# Editing a nanobody against a bacterial SCP2 domain-containing protein

The surface that the nanobody covers on this bacterial SCP2 domain-containing protein is mostly helical, with nonpolar side chains lying beside a threonine and a pair of arginines.

Target sequence: MPFFKDEAELRQILGELYDRVKCDAQIAPRICEGRIVIQFRYEEPHGVVTIDAAHPPTQPGAFCDVFWGEVDLKPDVEMSMKADIAHQFWHGKINLMTALARRQIIAKGPIPKILKLLPAVEPMYTLYPRMLREMGREDLVLTR

Starting nanobody: EVQLVESGGGLVQAGGSLRLSCVASGIDISNDLLAWYRQPPGNERDWVATIYEDVSEYADSVKGRFTVSRDNAKNTLYLQMNSLEPEDTATYYCWDIINDIWGQGTLVTVSS

Co-folded model of the target and the binder:
């Protein structure tokens, strides 16, 4: 059973996560050290989000810009997955190396650059379920 | 020329053991994210095992029986297969995930 009913819900939830992170002084600067453009392509439901950590930010208070939807900005790395995999990943329930090996996540581009960013995103595993509770969406929180 | 070549497959009786090798040429696979897959006759490829640096992961169906390892000096990935069962019959492939290169496979047949 899909965790998200449609793109609007996916955008509401994952969009809020990325919007919080792009302005987070404890997380975003370490992601920006990677100096790459990362694009996530989701299925079931469909969604596309692009994180521009390679260029000076233009969005208020942001360390990096986040764009929901198709954009003309060419990604350095594109990561494709079912939305349910992304949901589990941000709960810290997905080992990226195993997901790549099992083709749960399909990566195009320099995979080593993504692997180097894993320590920087680790705080998101605590932030995401907390965010869900703050939004009144405890129904989406994955236990254990 | 860049290629991965599997070897060590063959016919073995149930309960037996085989060691598969995957030798890389034209590319250095040291410390790459590497995987073993298998394709049973008439079926899709299934994930078997993954190794990255010193950490390995296994499919539930082979855990405890199979061991993935590498020898970086020989540019080689290994799969040690113990306590083989007829259900392990498949063509086994190695995959360098970092460079997106597959080998051509080696056939393992486990007879009862």

Residues are numbered sequentially along each chain, not by an antibody scheme. All structures and changes in binding are computed predictions, not measurements.

The nanobody's framework supplies Tyr37, which hydrogen-bonds to the backbone of target Ala101, and Trp47, which rests against target Thr98, Ala101 and Arg102. Its binding loops supply Leu33 (CDR1), Thr50 and Tyr52 (CDR2), and Trp95, Ile97 and Ile98 (CDR3). Edits are always to the nanobody, and each variant is compared with the working design, the best so far.

## 1. Tyr52Gly and Ile98Leu

With Tyr52Gly and Ile98Leu together, predicted affinity decreases. In the working design, Tyr52 lies against target Met97 and Leu115, and Ile98 against target Ile111 and Pro112. The variant cannot be placed reliably, so its contacts are unknown. Glycine removes an entire ring from a nonpolar patch, a plausible cost, but leucine's different branching may also matter.

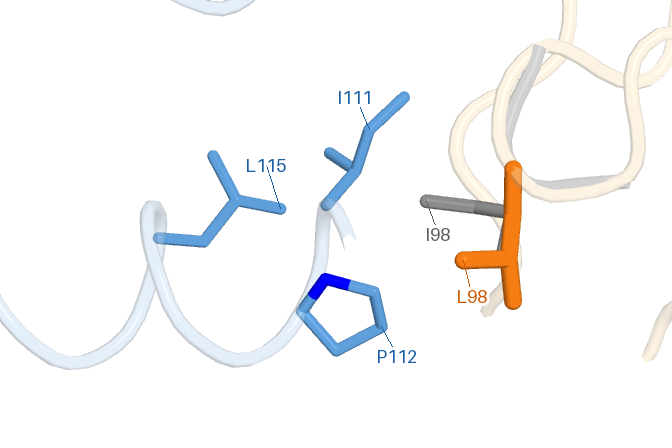
Ile98Leu near target Ile111, Pro112 and Leu115, with the variant laid onto the earlier pose; the old side chain is gray, the new one orange and the target's residues blue. Only one of the repeated predictions is pictured each time, with dashes for its possible hydrogen bonds; the text goes by what most predictions agree on, which may be fewer bonds.

## 2. Thr50Ser and Ile97Leu

Predicted affinity decreases when Thr50Ser is paired with Ile97Leu. Both original side chains touch target Ala101, and both replacements lack their branching at the beta carbon. The fit around this small alanine may suffer, but the variant's pose is too uncertain to tell. The starting nanobody remains the working design.

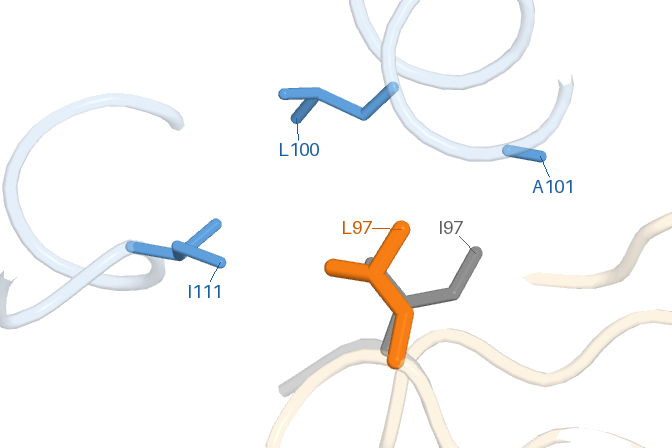
Ile97Leu with target Leu100, Ala101 and Ile111.

## 3. Ile98Val

The single edit Ile98Val increases predicted affinity. Isoleucine contacts target Ile111 and Pro112, whereas valine, one carbon smaller, keeps only Pro112. Losing a contact does not explain the gain, though isoleucine's shape may be an awkward fit here. Val98 is carried forward.

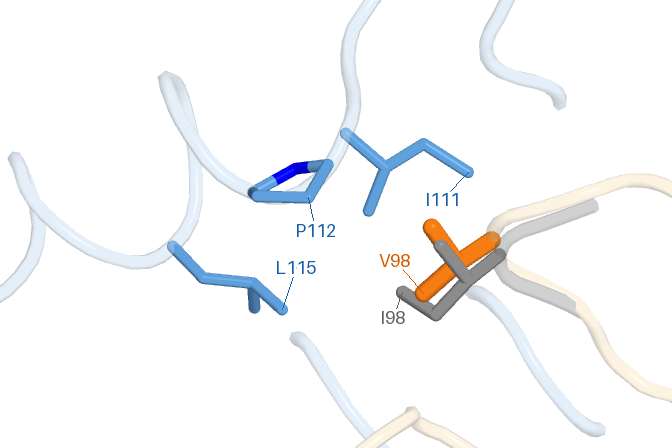
Ile98Val beside target Ile111, Pro112 and Leu115.

## 4. Thr50Asp and Val55Lys

Combining Thr50Asp with Val55Lys brings a large increase in predicted affinity. Asp50 keeps threonine's contact with target Ala101 and also reaches target Thr98, forming a hydrogen bond. A carboxylate is a good partner for a threonine hydroxyl. Nearby in CDR2, Val55 touches target Met97, while Lys55 has no lasting contact. The hydrogen bond is an attractive explanation, but neither edit is tested alone. Both enter the working design.

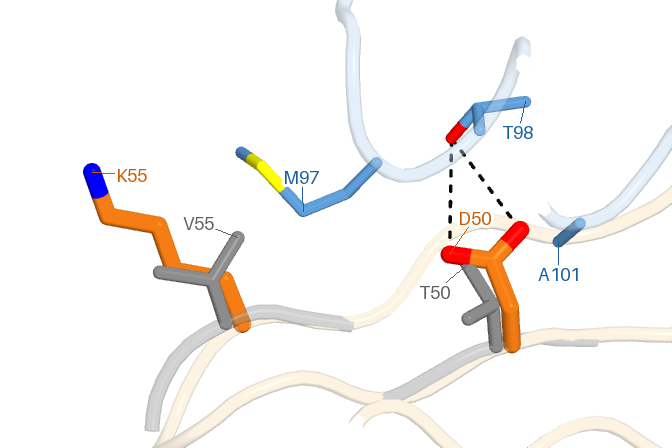
Thr50Asp and Val55Lys with target Met97, Thr98 and Ala101.

## 5. Tyr52Phe and Ser56Ala

The pair Tyr52Phe and Ser56Ala decreases predicted affinity. Phenylalanine retains tyrosine's contacts with target Met97 and Leu115, and position 56 makes no steady contact in either form. The differences lie elsewhere: Trp47 loses target Thr98 and Ala101, Tyr37 gains target Arg103, and the hydrogen bond to Thr98 passes from Asp50 to Glu57. Removing these hydroxyls appears to shift the wider interface. Neither edit is kept.

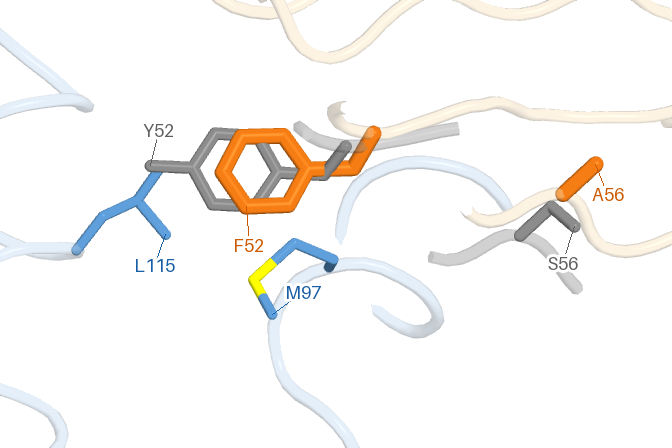
Tyr52Phe and Ser56Ala, shown with target Met97 and Leu115.

## 6. Tyr52Phe

On its own, Tyr52Phe decreases predicted affinity sharply. The ring still meets target Met97 and Leu115, so the contacts do not account for the loss. Because only the hydroxyl is removed, that group evidently matters, although no hydrogen bond from it to the target is seen. The milder loss in variant 5 suggests that Ser56Ala partly compensates. Tyr52 stays.

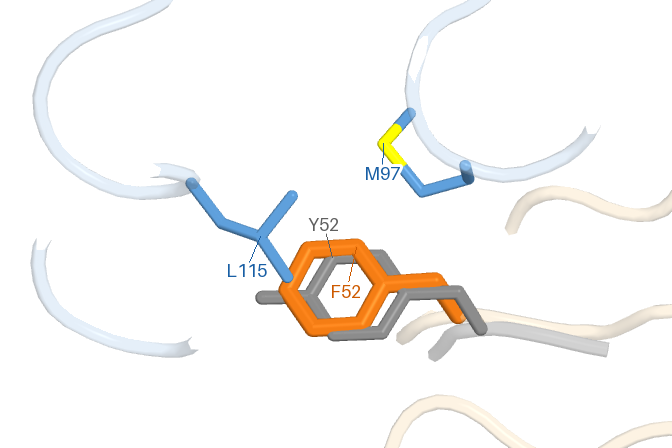
Tyr52Phe against target Met97 and Leu115.

## 7. Asp50Ser and Val98Phe

Predicted affinity increases with Asp50Ser and Val98Phe. Where Val98 reaches only target Pro112, Phe98 spreads across Met97, Ile111, Pro112 and Leu115, a nonpolar surface well suited to an aromatic ring. Ser50 only grazes target Ala101 and gives up the hydrogen bond to target Thr98, which Glu57 now supplies.

Neighboring residues adjust. Leu33 gains target Ala101 and Tyr37 gains target Arg103, while Trp47 loses Thr98 and Ala101, and Tyr52 loses Leu115. The ring's broader coverage may drive the gain, but the edits are not separated. Both are carried forward.

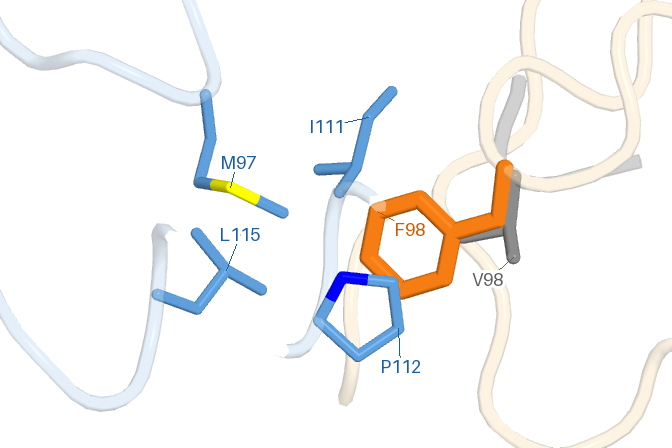
Val98Phe among target Met97, Ile111, Pro112 and Leu115.

## 8. Tyr52Lys and Glu57Leu

Introducing Tyr52Lys and Glu57Leu causes a large decrease in predicted affinity. Lys52 still touches target Met97, but offers a flexible, charged chain in place of a ring. Leu57 stays against target Thr98 yet cannot hydrogen-bond to it. Either change could be costly. Leu33 also loses target Ala101, while Trp95 gains it and Ile97 settles against target Leu100. The working design is unchanged.

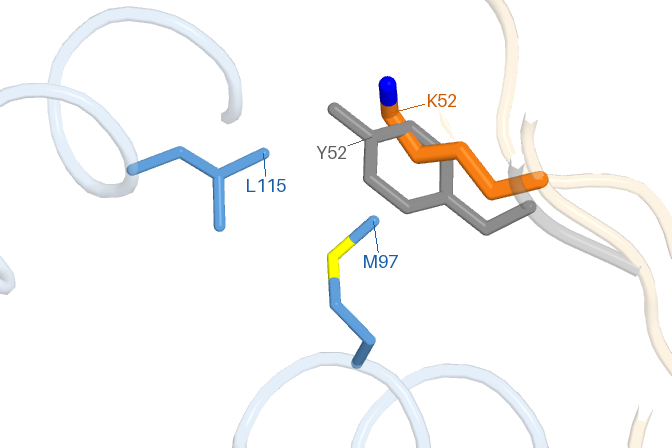
Tyr52Lys near target Met97 and Leu115.

## 9. Tyr52Asp and Phe98Ile

With Tyr52Asp and Phe98Ile, predicted affinity decreases steeply. The short, charged Asp52 scarcely reaches target Met97. Ile98 retains target Pro112 but loses phenylalanine's contacts with Met97, Ile111 and Leu115, and Leu33 slips off target Ala101. Removing both rings probably leaves the nonpolar patch poorly covered, and both edits are discarded.

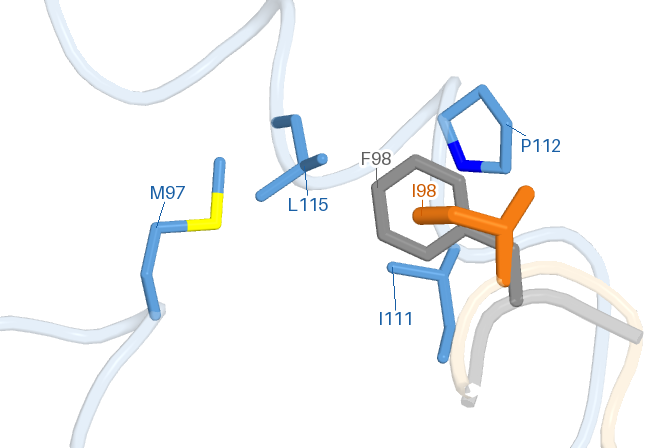
Phe98Ile with target Met97, Ile111, Pro112 and Leu115.

## 10. Ser50Asn and Tyr52Gln

Together, Ser50Asn and Tyr52Gln decrease predicted affinity. Asn50 makes fuller contact with target Ala101 than serine does, and Gln52 still meets target Met97. Ile97 gains target Leu100, while Leu33 loses Ala101. Polar amides may be poor partners for these nonpolar target residues, even when they touch. Neither edit is retained.

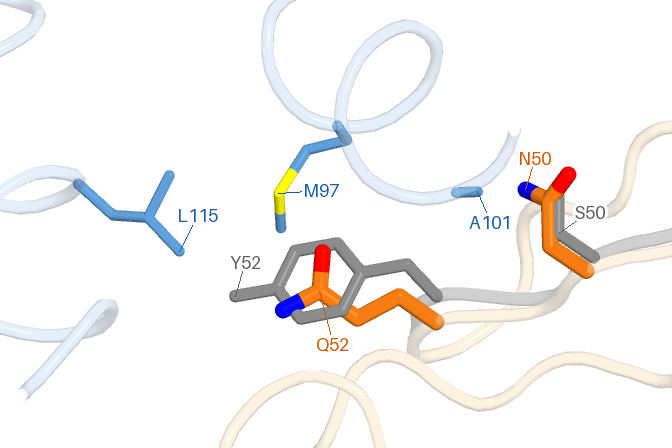
Ser50Asn and Tyr52Gln with target Met97, Ala101 and Leu115.

## 11. Leu33His

Predicted affinity decreases greatly with the CDR1 edit Leu33His. Leucine spans target Met97 and Ala101, whereas histidine keeps only Met97. A flat, polar ring seems less able to fit between them than leucine's branched hydrocarbon tip. Leu33 remains.

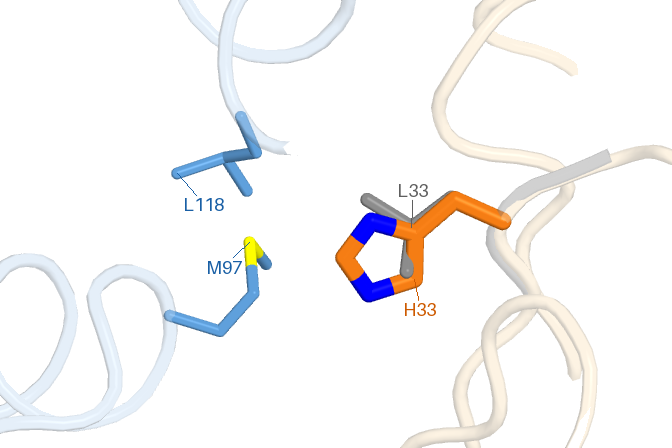
Leu33His near target Met97 and Leu118, with the old binder laid onto the new pose.

## 12. Trp95Val

The CDR3 edit Trp95Val decreases predicted affinity. Tryptophan lies against Arg103 in a target loop, a favorable kind of pairing between a broad ring and arginine. Valine makes no steady contact. The nanobody's Asp100 forms a salt bridge with Arg103 and Ile97 gains target Leu100, but these apparently fail to compensate. Trp95 is kept.

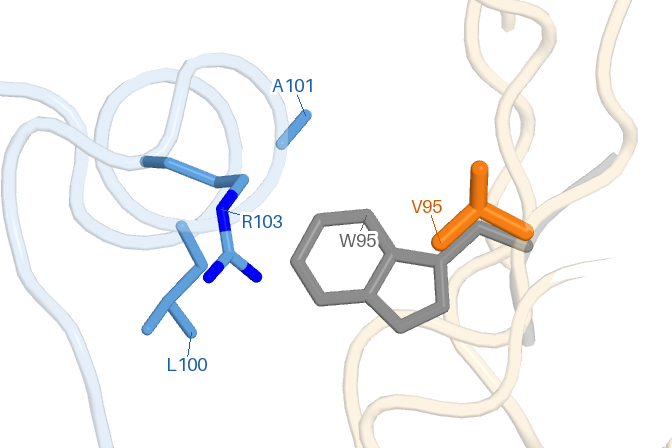
Trp95Val with target Leu100, Ala101 and Arg103.

## 13. Trp95Phe and Ile97Val

Pairing Trp95Phe with Ile97Val decreases predicted affinity. Phe95 preserves the contact with target Arg103, and the salt bridge from Asp100 appears again, but Tyr37 loses its contact with that arginine. Val97 rests on target Leu100, whereas Ile97 only brushes Leu100, Ala101 and Ile111. The smaller ring may cover Arg103 less well, though valine could share responsibility. The working design stands.

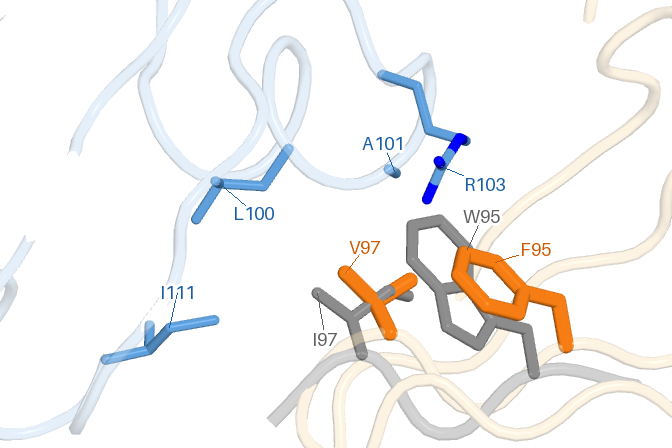
Trp95Phe and Ile97Val with target Leu100, Ala101, Arg103 and Ile111.

## 14. Glu57Lys and Ile97Trp

A large decrease in predicted affinity follows Glu57Lys and Ile97Trp. The first edit reverses the charge of the residue that hydrogen-bonds to target Thr98. The second adds bulk where isoleucine lightly touches target Leu100, Ala101 and Ile111. No dependable pose emerges, so a lost bond and crowding are only possibilities. Neither edit is adopted.

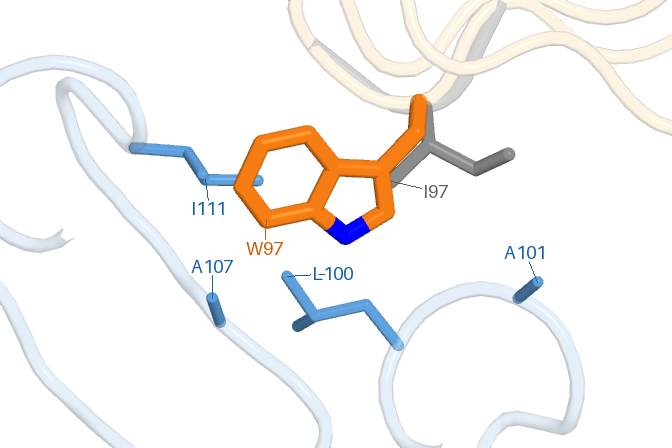
Ile97Trp near target Leu100, Ala101, Ala107 and Ile111, with the variant laid onto the earlier pose.

## 15. Leu33Ile and Ser50Ala

Leu33Ile with Ser50Ala decreases predicted affinity markedly. Like histidine, Ile33 keeps target Met97 but loses Ala101, which suggests that shape matters as well as hydrophobicity. Ala50, like serine, only skims Ala101. Tyr37 and Trp47 gain contact with Ala101, and Tyr52 with target Leu115. However, Tyr37 leaves target Arg103, Phe98 leaves Met97, and Glu57 loses its hydrogen bond to target Thr98. Either edit could cause this rearrangement, and neither is kept.

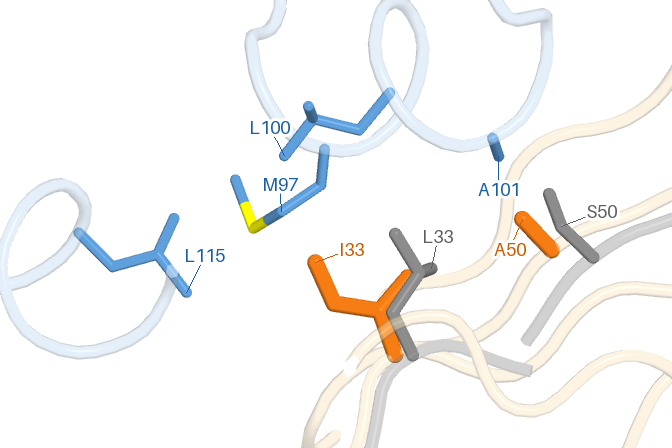
Leu33Ile and Ser50Ala with target Met97, Leu100, Ala101 and Leu115.

## What this target wants from a binder

The best design is variant 7, which differs from the start by Thr50Ser, Val55Lys and Ile98Phe. Its predicted affinity is much higher, and its interface is modelled with confidence.

Final nanobody: EVQLVESGGGLVQAGGSLRLSCVASGIDISNDLLAWYRQPPGNERDWVASIYEDKSEYADSVKGRFTVSRDNAKNTLYLQMNSLEPEDTATYYCWDIFNDIWGQGTLVTVSS

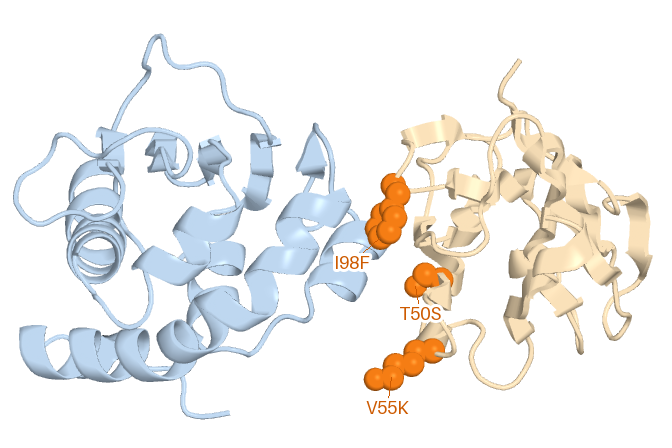
The final complex, with the target pale blue, the binder pale orange and side chains that differ from the start as orange spheres.

The predictions favor nonpolar coverage of target Met97, Ile111, Pro112 and Leu115, supplied here by the nanobody's Phe98. Size alone is no guide at that position, since valine also outperforms isoleucine. They favor leucine at 33, spanning target Met97 and Ala101, tyrosine with its hydroxyl at 52, and tryptophan at 95 against target Arg103.

An acidic partner for target Thr98, first Asp50 and later Glu57, accompanies the better designs, although its contribution is never isolated. Framework Tyr37, bonded to the backbone of target Ala101, and Trp47, against target Arg102, complete the interface but are never edited.

The predictions argue against replacing Leu33, Tyr52 or Trp95, even with similar residues. More tentatively, because these edits come in pairs, they discourage removing the acid at 57 or adding bulk at 97.